Side-chain changes in a minibinder against a Rhizobium album protein

The target is the C-type lysozyme inhibitor domain-containing protein of Rhizobium album: MAGLLVLSASGIPPAKATVLPSYAGSWDCGVGVFTFTRNTYDAGEGPLTAQRVDVEDGSYHFIFDDGYSFWVSVNGREMQWLSDASGDSFTCSRVTN

The starting design is an 84-residue minibinder: MSFEERKEEARKRFVEKVKKIVEEAKKRGEKPKLYLEVSENFGGKVYPFGGEELTEENKDELLKKYPFLSFNIRQALEILKKAQ

The two are predicted to dock like this:
């Protein structure tokens, strides 16, 4: 053998084919388009990385390091978005793209 | 907890926070003033400083600018009015 064979996987496991969270993607919330990845939220001013995303009763709680937080709940092609700070809420529709 | 229950709890927390701000100003012998700061992510926050001052004079302008904060603007102004 002309070189050293490394038998372990990379230090980071290969990404498994996992189902993205139901909230992932872009949503027309009327006031703007909200775009989510697994841990980021972008309402048009650039992505913000959540400190934590908790799951409770099928809803997702995005928590940010400055104490801001909101809830999202997905049902089919609709999302309910709710701010913990204001109680403001939107019913959003998934954007196809 | 249901989405509607979470919404009502968040609204109650907002109202209680505004009442606390107004009461603390009154305890200091100050005329209460409220300021609305809308975060770039539609968070909507009310402060005793910063942002746009909430007054009866600019209420309609703020409601046009932030229709999604109608509850918050109206409740904050009502609390402020009752504290006069």
């Amino acid at each position: 053998m002309a070189g050293l064979l490394v038998l372990s996987a990379s230090g980071i496991p290969p990404a498994k084919a996992t189902v993205l969270p139901s909230y992932a993607g872009s949503w027309d919330c009327g006031v703007g388009v909200f775009t989510f990845t697994r841990n980021t939220y972008d309402a048009g001013e650039g992505p913000l990385t959540a400190q934590r995303v908790d799951v409770e009763d099928g809803s997702y709680h995005f928590i940010f390091d400055d104490g801001y937080s909101f809830w999202v709940s997905v049902n089919g092609r609709e999302m309910q978005w709710l701010s913990d700070a204001s109680g403001d809420s939107f019913t959003c529709s998934r954007v196809t793209n | 907890m249901s989405f509607e229950e979470r919404k009502e709890e968040a609204r109650k927390r907002f109202v209680e926070k505004v009442k606390k701000i107004v009461e603390e100003a009154k305890k200091r012998g100050e005329k209460p003033k409220l300021y609305l700061e809308v975060s770039e992510n539609f968070g909507g926050k009310v402060y005793p400083f910063g942002g746009e001052e909430l007054t009866e004079e600019n209420k309609d302008e703020l409601l046009k600018k932030y229709p999604f904060l109608s509850f918050n603007i109206r409740q904050a102004l009502e609390i402020l009015k009752k504290a006069q």

The site spans strands and loops of the target. It offers nonpolar side chains such as Val31, Phe34, Trp71, Leu82 and Phe90, along with acidic ones such as Glu56, Asp57, Asp66, Asp84 and Asp88. All structures and outcomes here are computed predictions, and none comes from a binding experiment. Each design is made from, and compared with, the best so far, called the reference.

1. L69F changes a loop leucine of the binder that rests against target Asp88. The design comes out behind the starting sequence in the prediction, and leucine stays. The phenylalanine only grazes Asp88, and binder Phe68 loses its contact with that residue, so the larger ring may unsettle the loop.

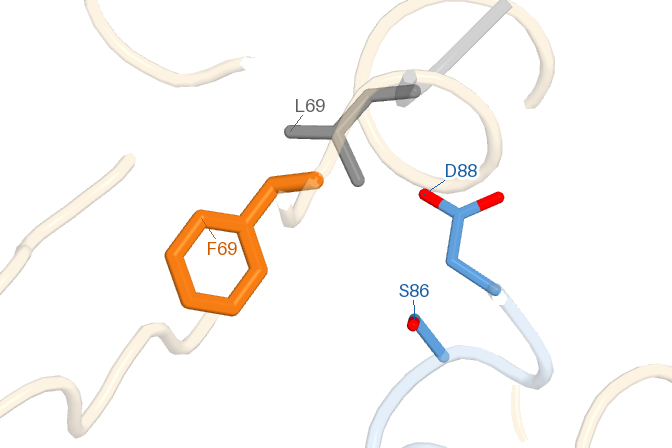
L69F near target Ser86 and Asp88, with the old side chain gray, the new one orange and target residues blue. These views use one predicted model apiece and draw its polar contacts as dashes; the text counts only contacts that most of the models share.

2. S70P replaces a serine in the binder's third helix that has no steady contact with the target. The modelled interaction gets much stronger, and this design becomes the reference. Proline only brushes target Asp88 and Phe90, while contacts shift elsewhere: binder Phe3 gains target Trp71 and Val72, and binder Lys7 loses its hydrogen bond to target Ser89. Proline restricts the backbone and often suits the start of a helix, so the benefit may lie in shaping the binder.

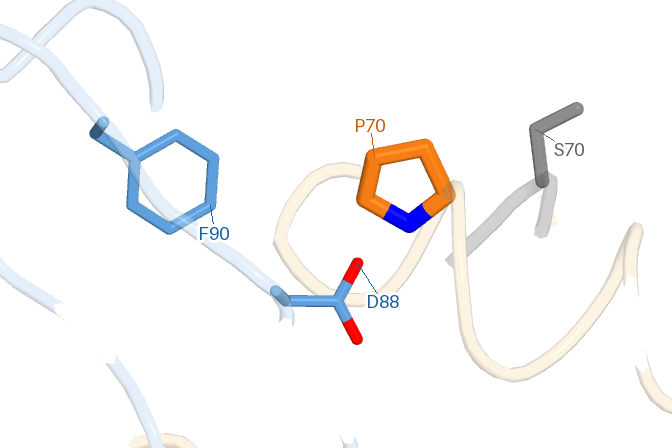
S70P beside target Asp88 and Phe90.

3. P70F exchanges that proline, with its light touch on target Asp88 and Phe90, for an aromatic residue. The result is a poorer predicted binder, and proline is kept. Although the backbone of binder Phe70 hydrogen-bonds to Asp88, this apparently does not make up for losing the proline's constraint.

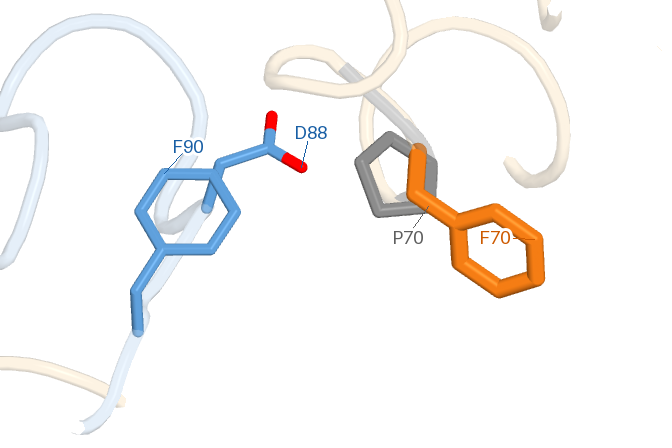
P70F with target Asp88 and Phe90.

4. F71R alters the next residue of the helix, which lies against target Asp88 and hydrogen-bonds to it through the backbone. The modelled interaction gets weaker, and the change is dropped. Arginine preserves those contacts, meets target Gly87 and bonds to the backbone of target Ser86, but forms no salt bridge with Asp88. Binder Phe68 loses target Val31, suggesting that a flexible, charged chain supports the neighboring loop less well than a ring.

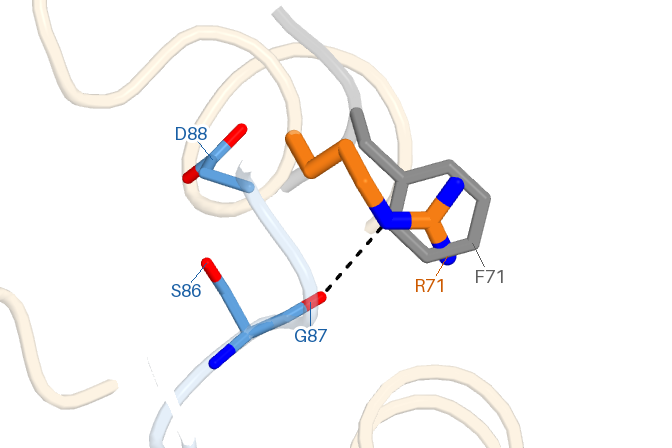
F71R alongside target Ser86, Gly87 and Asp88.

5. L69M and F71W come together. In the reference, binder Leu69 skims target Ser86 and Asp88, while binder Phe71 lies against Asp88. The prediction is essentially unchanged, and neither change is kept. Methionine remains as peripheral as leucine, and tryptophan retains the backbone bond while spreading over target Ser86, Gly87 and Asp88. Losses elsewhere, including the contact of binder Phe68 with target Phe90, may offset the wider coverage.

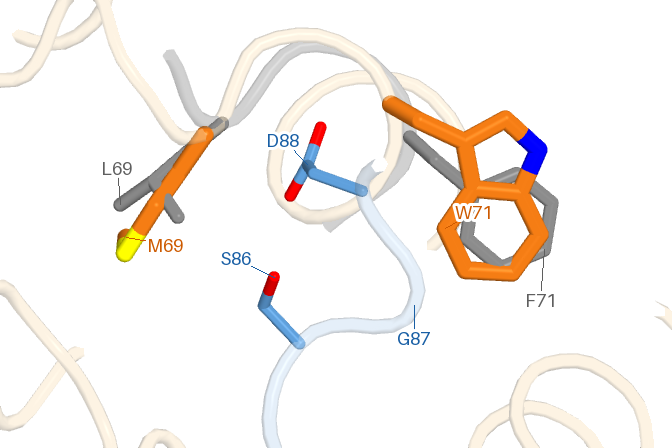
F71W and L69M near target Ser86, Gly87 and Asp88.

6. F71P puts proline where the binder's phenylalanine makes its backbone hydrogen bond to target Asp88. This design falls far behind in the prediction and is set aside. The bond disappears, probably because proline has no amide hydrogen to donate, and little contact with Asp88 remains. Binder Arg11 also loses its hold on target Gly87. A residue that helps at one position can thus be costly at the next.

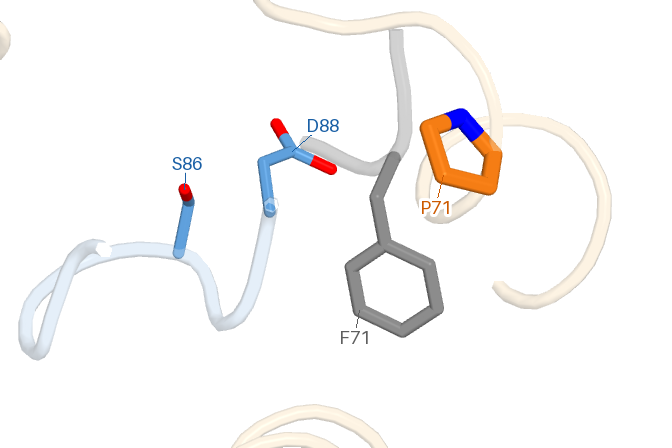
F71P next to target Ser86 and Asp88.

7. F42G removes a ring on the binder's second strand that touches target Ala43, and F71Y adds a hydroxyl to the ring beside target Asp88. The pair gives a better predicted binder, which becomes the reference. Glycine scarcely reaches target Tyr68, and the new tyrosine repeats the contacts of phenylalanine. Binder Ala10 regains a contact with target Asp84, but the contacts do not clearly explain the gain, and neither change can be credited alone.

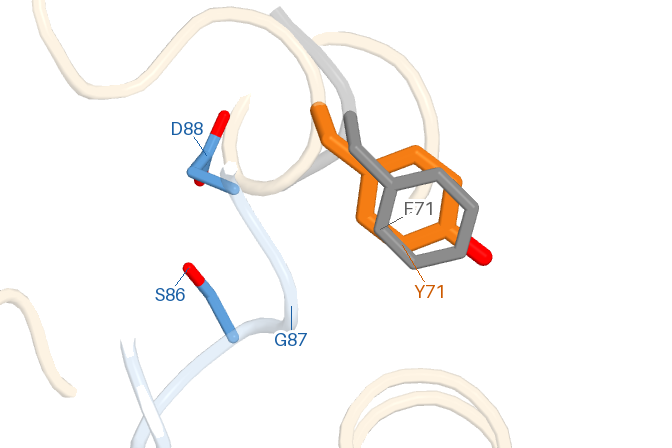
F71Y with target Ser86, Gly87 and Asp88.

8. A10Y enlarges an alanine in the binder's first helix that sits against target Asp84. The modelled interaction weakens, so alanine stays. Tyrosine hydrogen-bonds to target Trp71 and contacts target Leu82 and Asp84, but the salt bridges from binder Arg6 to target Asp57 and from binder Arg13 to Asp84 are lost. Its bulk seems to displace useful charge pairs on either side.

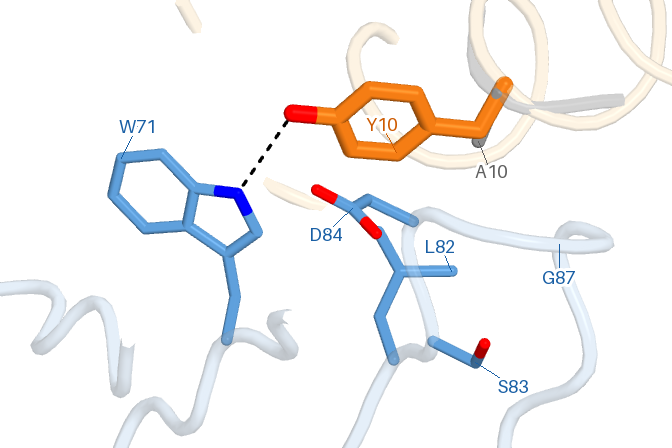
A10Y among target Trp71, Leu82, Ser83, Asp84 and Gly87.

9. N72S shortens a third-helix asparagine that touches target Ser86 and makes a backbone hydrogen bond to target Asp88. The design comes out level in the prediction, and the reference stands. Serine keeps both interactions and adds a hydrogen bond to Asp88. Such a bond may yield little because it replaces bonds to water.

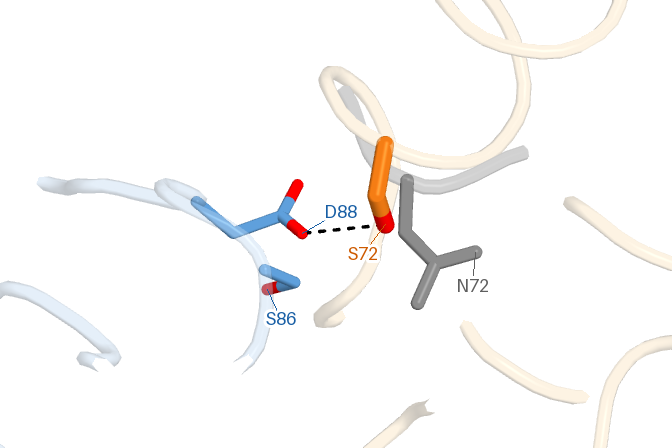
N72S beside target Ser86 and Asp88.

10. R11M and Y71H change a first-helix arginine that hydrogen-bonds to the backbone of target Gly87 and the tyrosine that lies on target Asp88. Predicted binding is much weaker, and both are discarded. Methionine still touches Gly87 but cannot donate the hydrogen bond, whereas histidine keeps the Asp88 contacts and bonds to the backbone of target Ser86. The missing arginine bond is a plausible cause, though the pairing leaves this open.

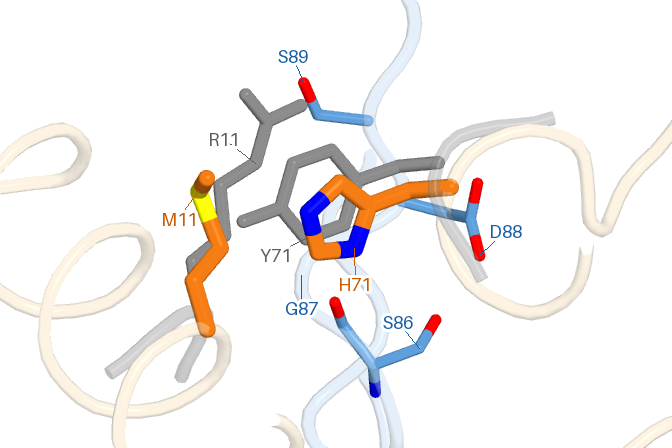
Y71H and R11M around target Ser86, Gly87, Asp88 and Ser89.

11. M1N replaces the binder's first residue, whose backbone hydrogen-bonds to target Asp57. The modelled interaction is about as strong as before, and methionine remains. Asparagine finds no lasting partner, and binder Arg6 loses its salt bridge to Asp57. New contacts from binder Ser39 and Asn41 to target Asp66 may compensate.

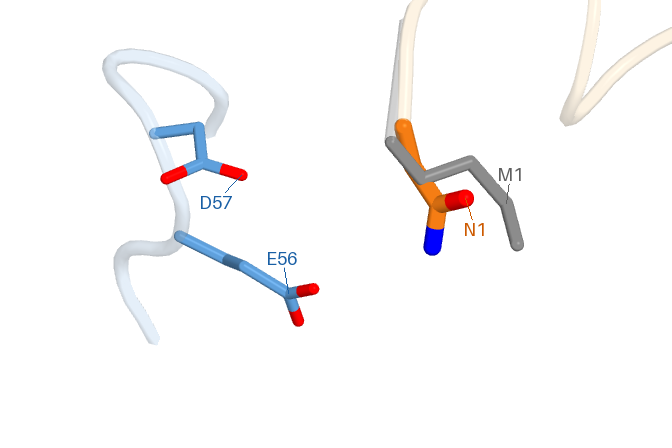
M1N near target Glu56 and Asp57.

12. L69F returns, now in a binder carrying S70P, F42G and F71Y, where the leucine only skims target Ser86 and Asp88. The design comes out ahead in the prediction and becomes the reference. Phenylalanine itself hardly meets Asp88, but hydrogen bonds appear from binder Ser39 to target Asp66 and from binder Asn41 to target Tyr41 and Asp65. The effect therefore looks indirect. Since the same change was unfavorable in design 1, its value evidently depends on the surrounding sequence.

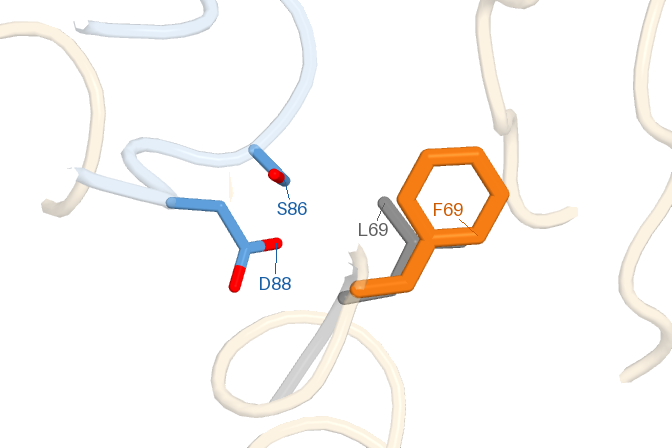
L69F with target Ser86 and Asp88.

13. R11D reverses the charge of the binder arginine that lies against target Gly87 and bonds to its backbone. A far poorer predicted binder results, and arginine is retained. Aspartate makes only glancing contact with target Ser86 and Gly87, and new hydrogen bonds from binder Lys7 to target Gly87 and Ser89 do not rescue it. Like methionine in design 10, it cannot supply the arginine's bond, and its charge may also be unwelcome near target Asp84 and Asp88.

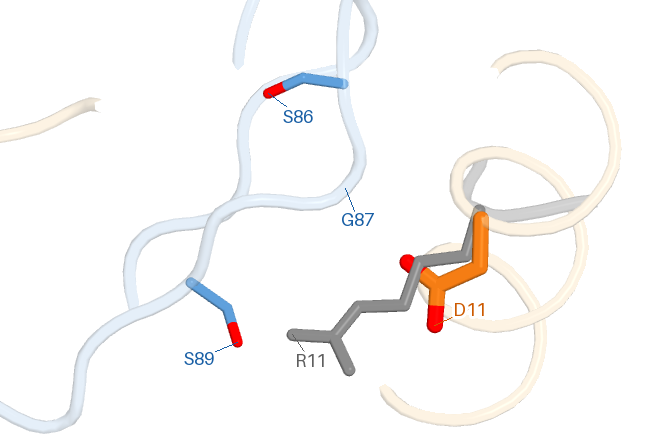
R11D alongside target Ser86, Gly87 and Ser89.

14. S39V substitutes valine for a serine on the binder's first strand that hydrogen-bonds to target Asp66. The prediction puts this design behind, and serine stays. Valine has no steady target contact, and binder Asn41 loses interactions with target Phe64, Asp65 and Asp66. A small hydroxyl side chain probably suits this acidic loop and helps seat the nearby asparagine.

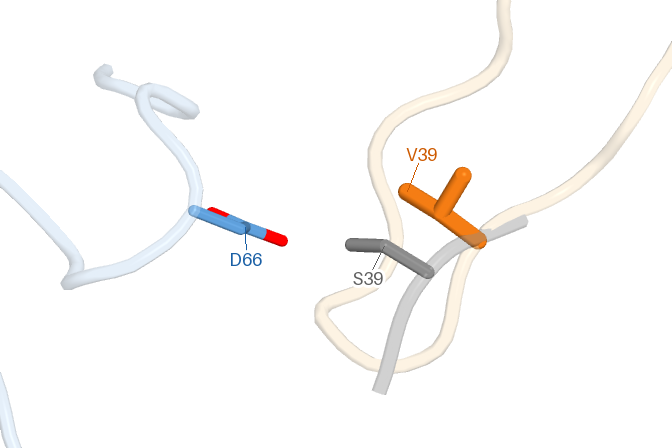
S39V next to target Asp66.

15. F3M changes a first-helix phenylalanine that rests on target Ser73, Gln80, Trp81 and Leu82. Predicted binding holds roughly steady, and the reference is unchanged. Methionine settles against target Trp71, Ser73 and Gln80, which suggests that this strand surface accepts a flexible nonpolar chain about as readily as a ring.

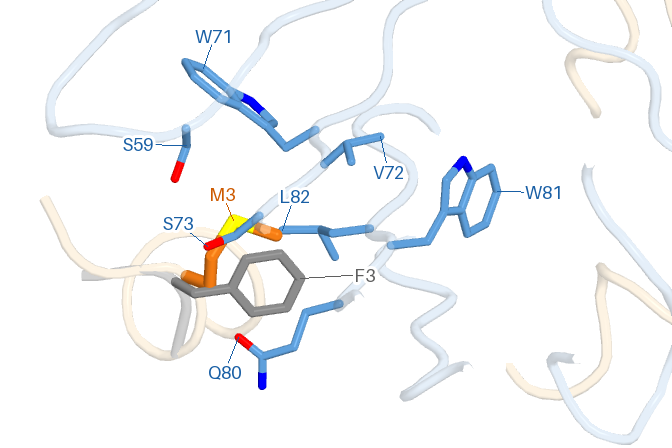
F3M among target Trp71, Ser73, Gln80, Trp81, Leu82 and their neighbors.

16. G42S and Y71L alter the binder glycine that lightly touches target Tyr41, Leu48 and Tyr68, and the binder tyrosine against target Asp88. The modelled interaction becomes much weaker, and neither is adopted. Serine stays at the margin, while leucine keeps the Asp88 contacts and adds target Gly87. Binder Asn41 loses its hydrogen bond to target Asp65, but the contacts hardly account for so large a drop, and either change could be responsible.

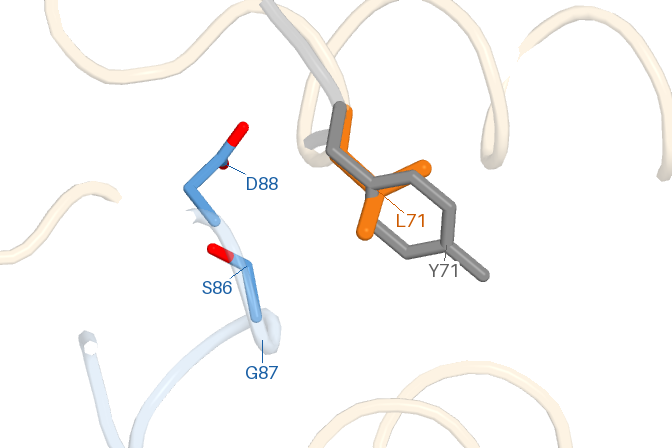
Y71L beside target Ser86, Gly87 and Asp88.

17. F68L trims a binder loop residue that contacts target Cys29, Val31, Gly32, Phe34, Ala43 and Phe90. The design is about even with the reference in the prediction, and phenylalanine is kept. Leucine retains only the contact with Phe34. The contacts do not explain this tolerance, although partial nonpolar cover of the patch may be enough.

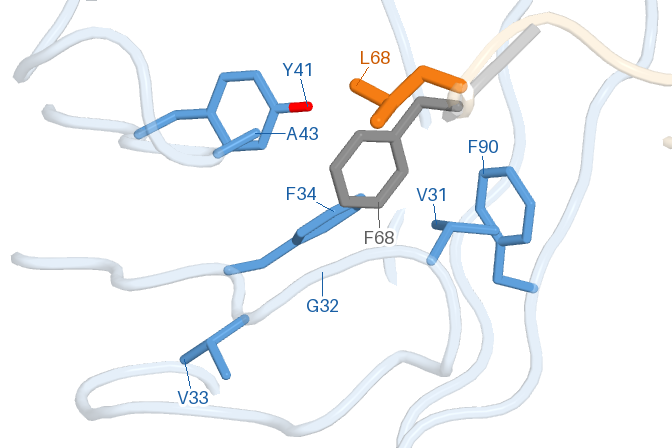
F68L with target Val31, Gly32, Phe34, Ala43, Phe90 and nearby residues.

The best overall is design 12, which carries F42G, L69F, S70P and F71Y. It is a far better predicted binder than the starting design, and its interface is modelled with confidence.

Its sequence is: MSFEERKEEARKRFVEKVKKIVEEAKKRGEKPKLYLEVSENGGGKVYPFGGEELTEENKDELLKKYPFFPYNIRQALEILKKAQ

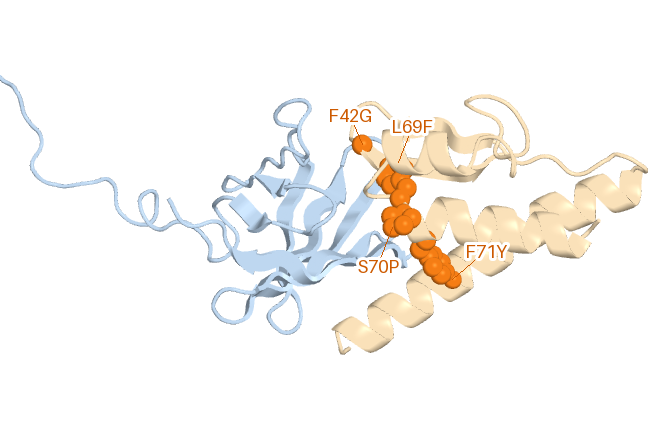
The final complex, with the target pale blue, the binder pale orange and the side chains that differ from the start as orange spheres.

The predictions favor a binder that engages the target stretch from Asp84 to Asp88. Binder position 11 does best with arginine, which reaches the backbone of target Gly87. Position 71 appears to need a backbone able to bond to target Asp88, preferably with a large aromatic side chain, though tyrosine's advantage is seen only together with glycine at 42. Proline at binder position 70 brings a large predicted gain, and phenylalanine at 69 helps once the other retained changes are present.

Around this center, the favored design meets target acids with polar or positive groups: binder Ser39 and Asn41 face Asp65 and Asp66, binder Arg6 pairs with Glu56 and Asp57, and binder Arg13 pairs with Asp84. A small residue at binder position 10 seems to leave room for the salt bridges. Binder positions 3 and 68 supply nonpolar packing with some latitude, accepting methionine and leucine respectively.

The predictions disfavor aspartate at binder position 11 and proline at 71 most strongly among single changes, and also arginine at 71, tyrosine at 10, valine at 39 and phenylalanine in place of Pro70. The pairs R11M with Y71H and G42S with Y71L are also costly. Against this target, the predictions often favor preserving existing hydrogen bonds and salt bridges over adding contacts at the changed residue.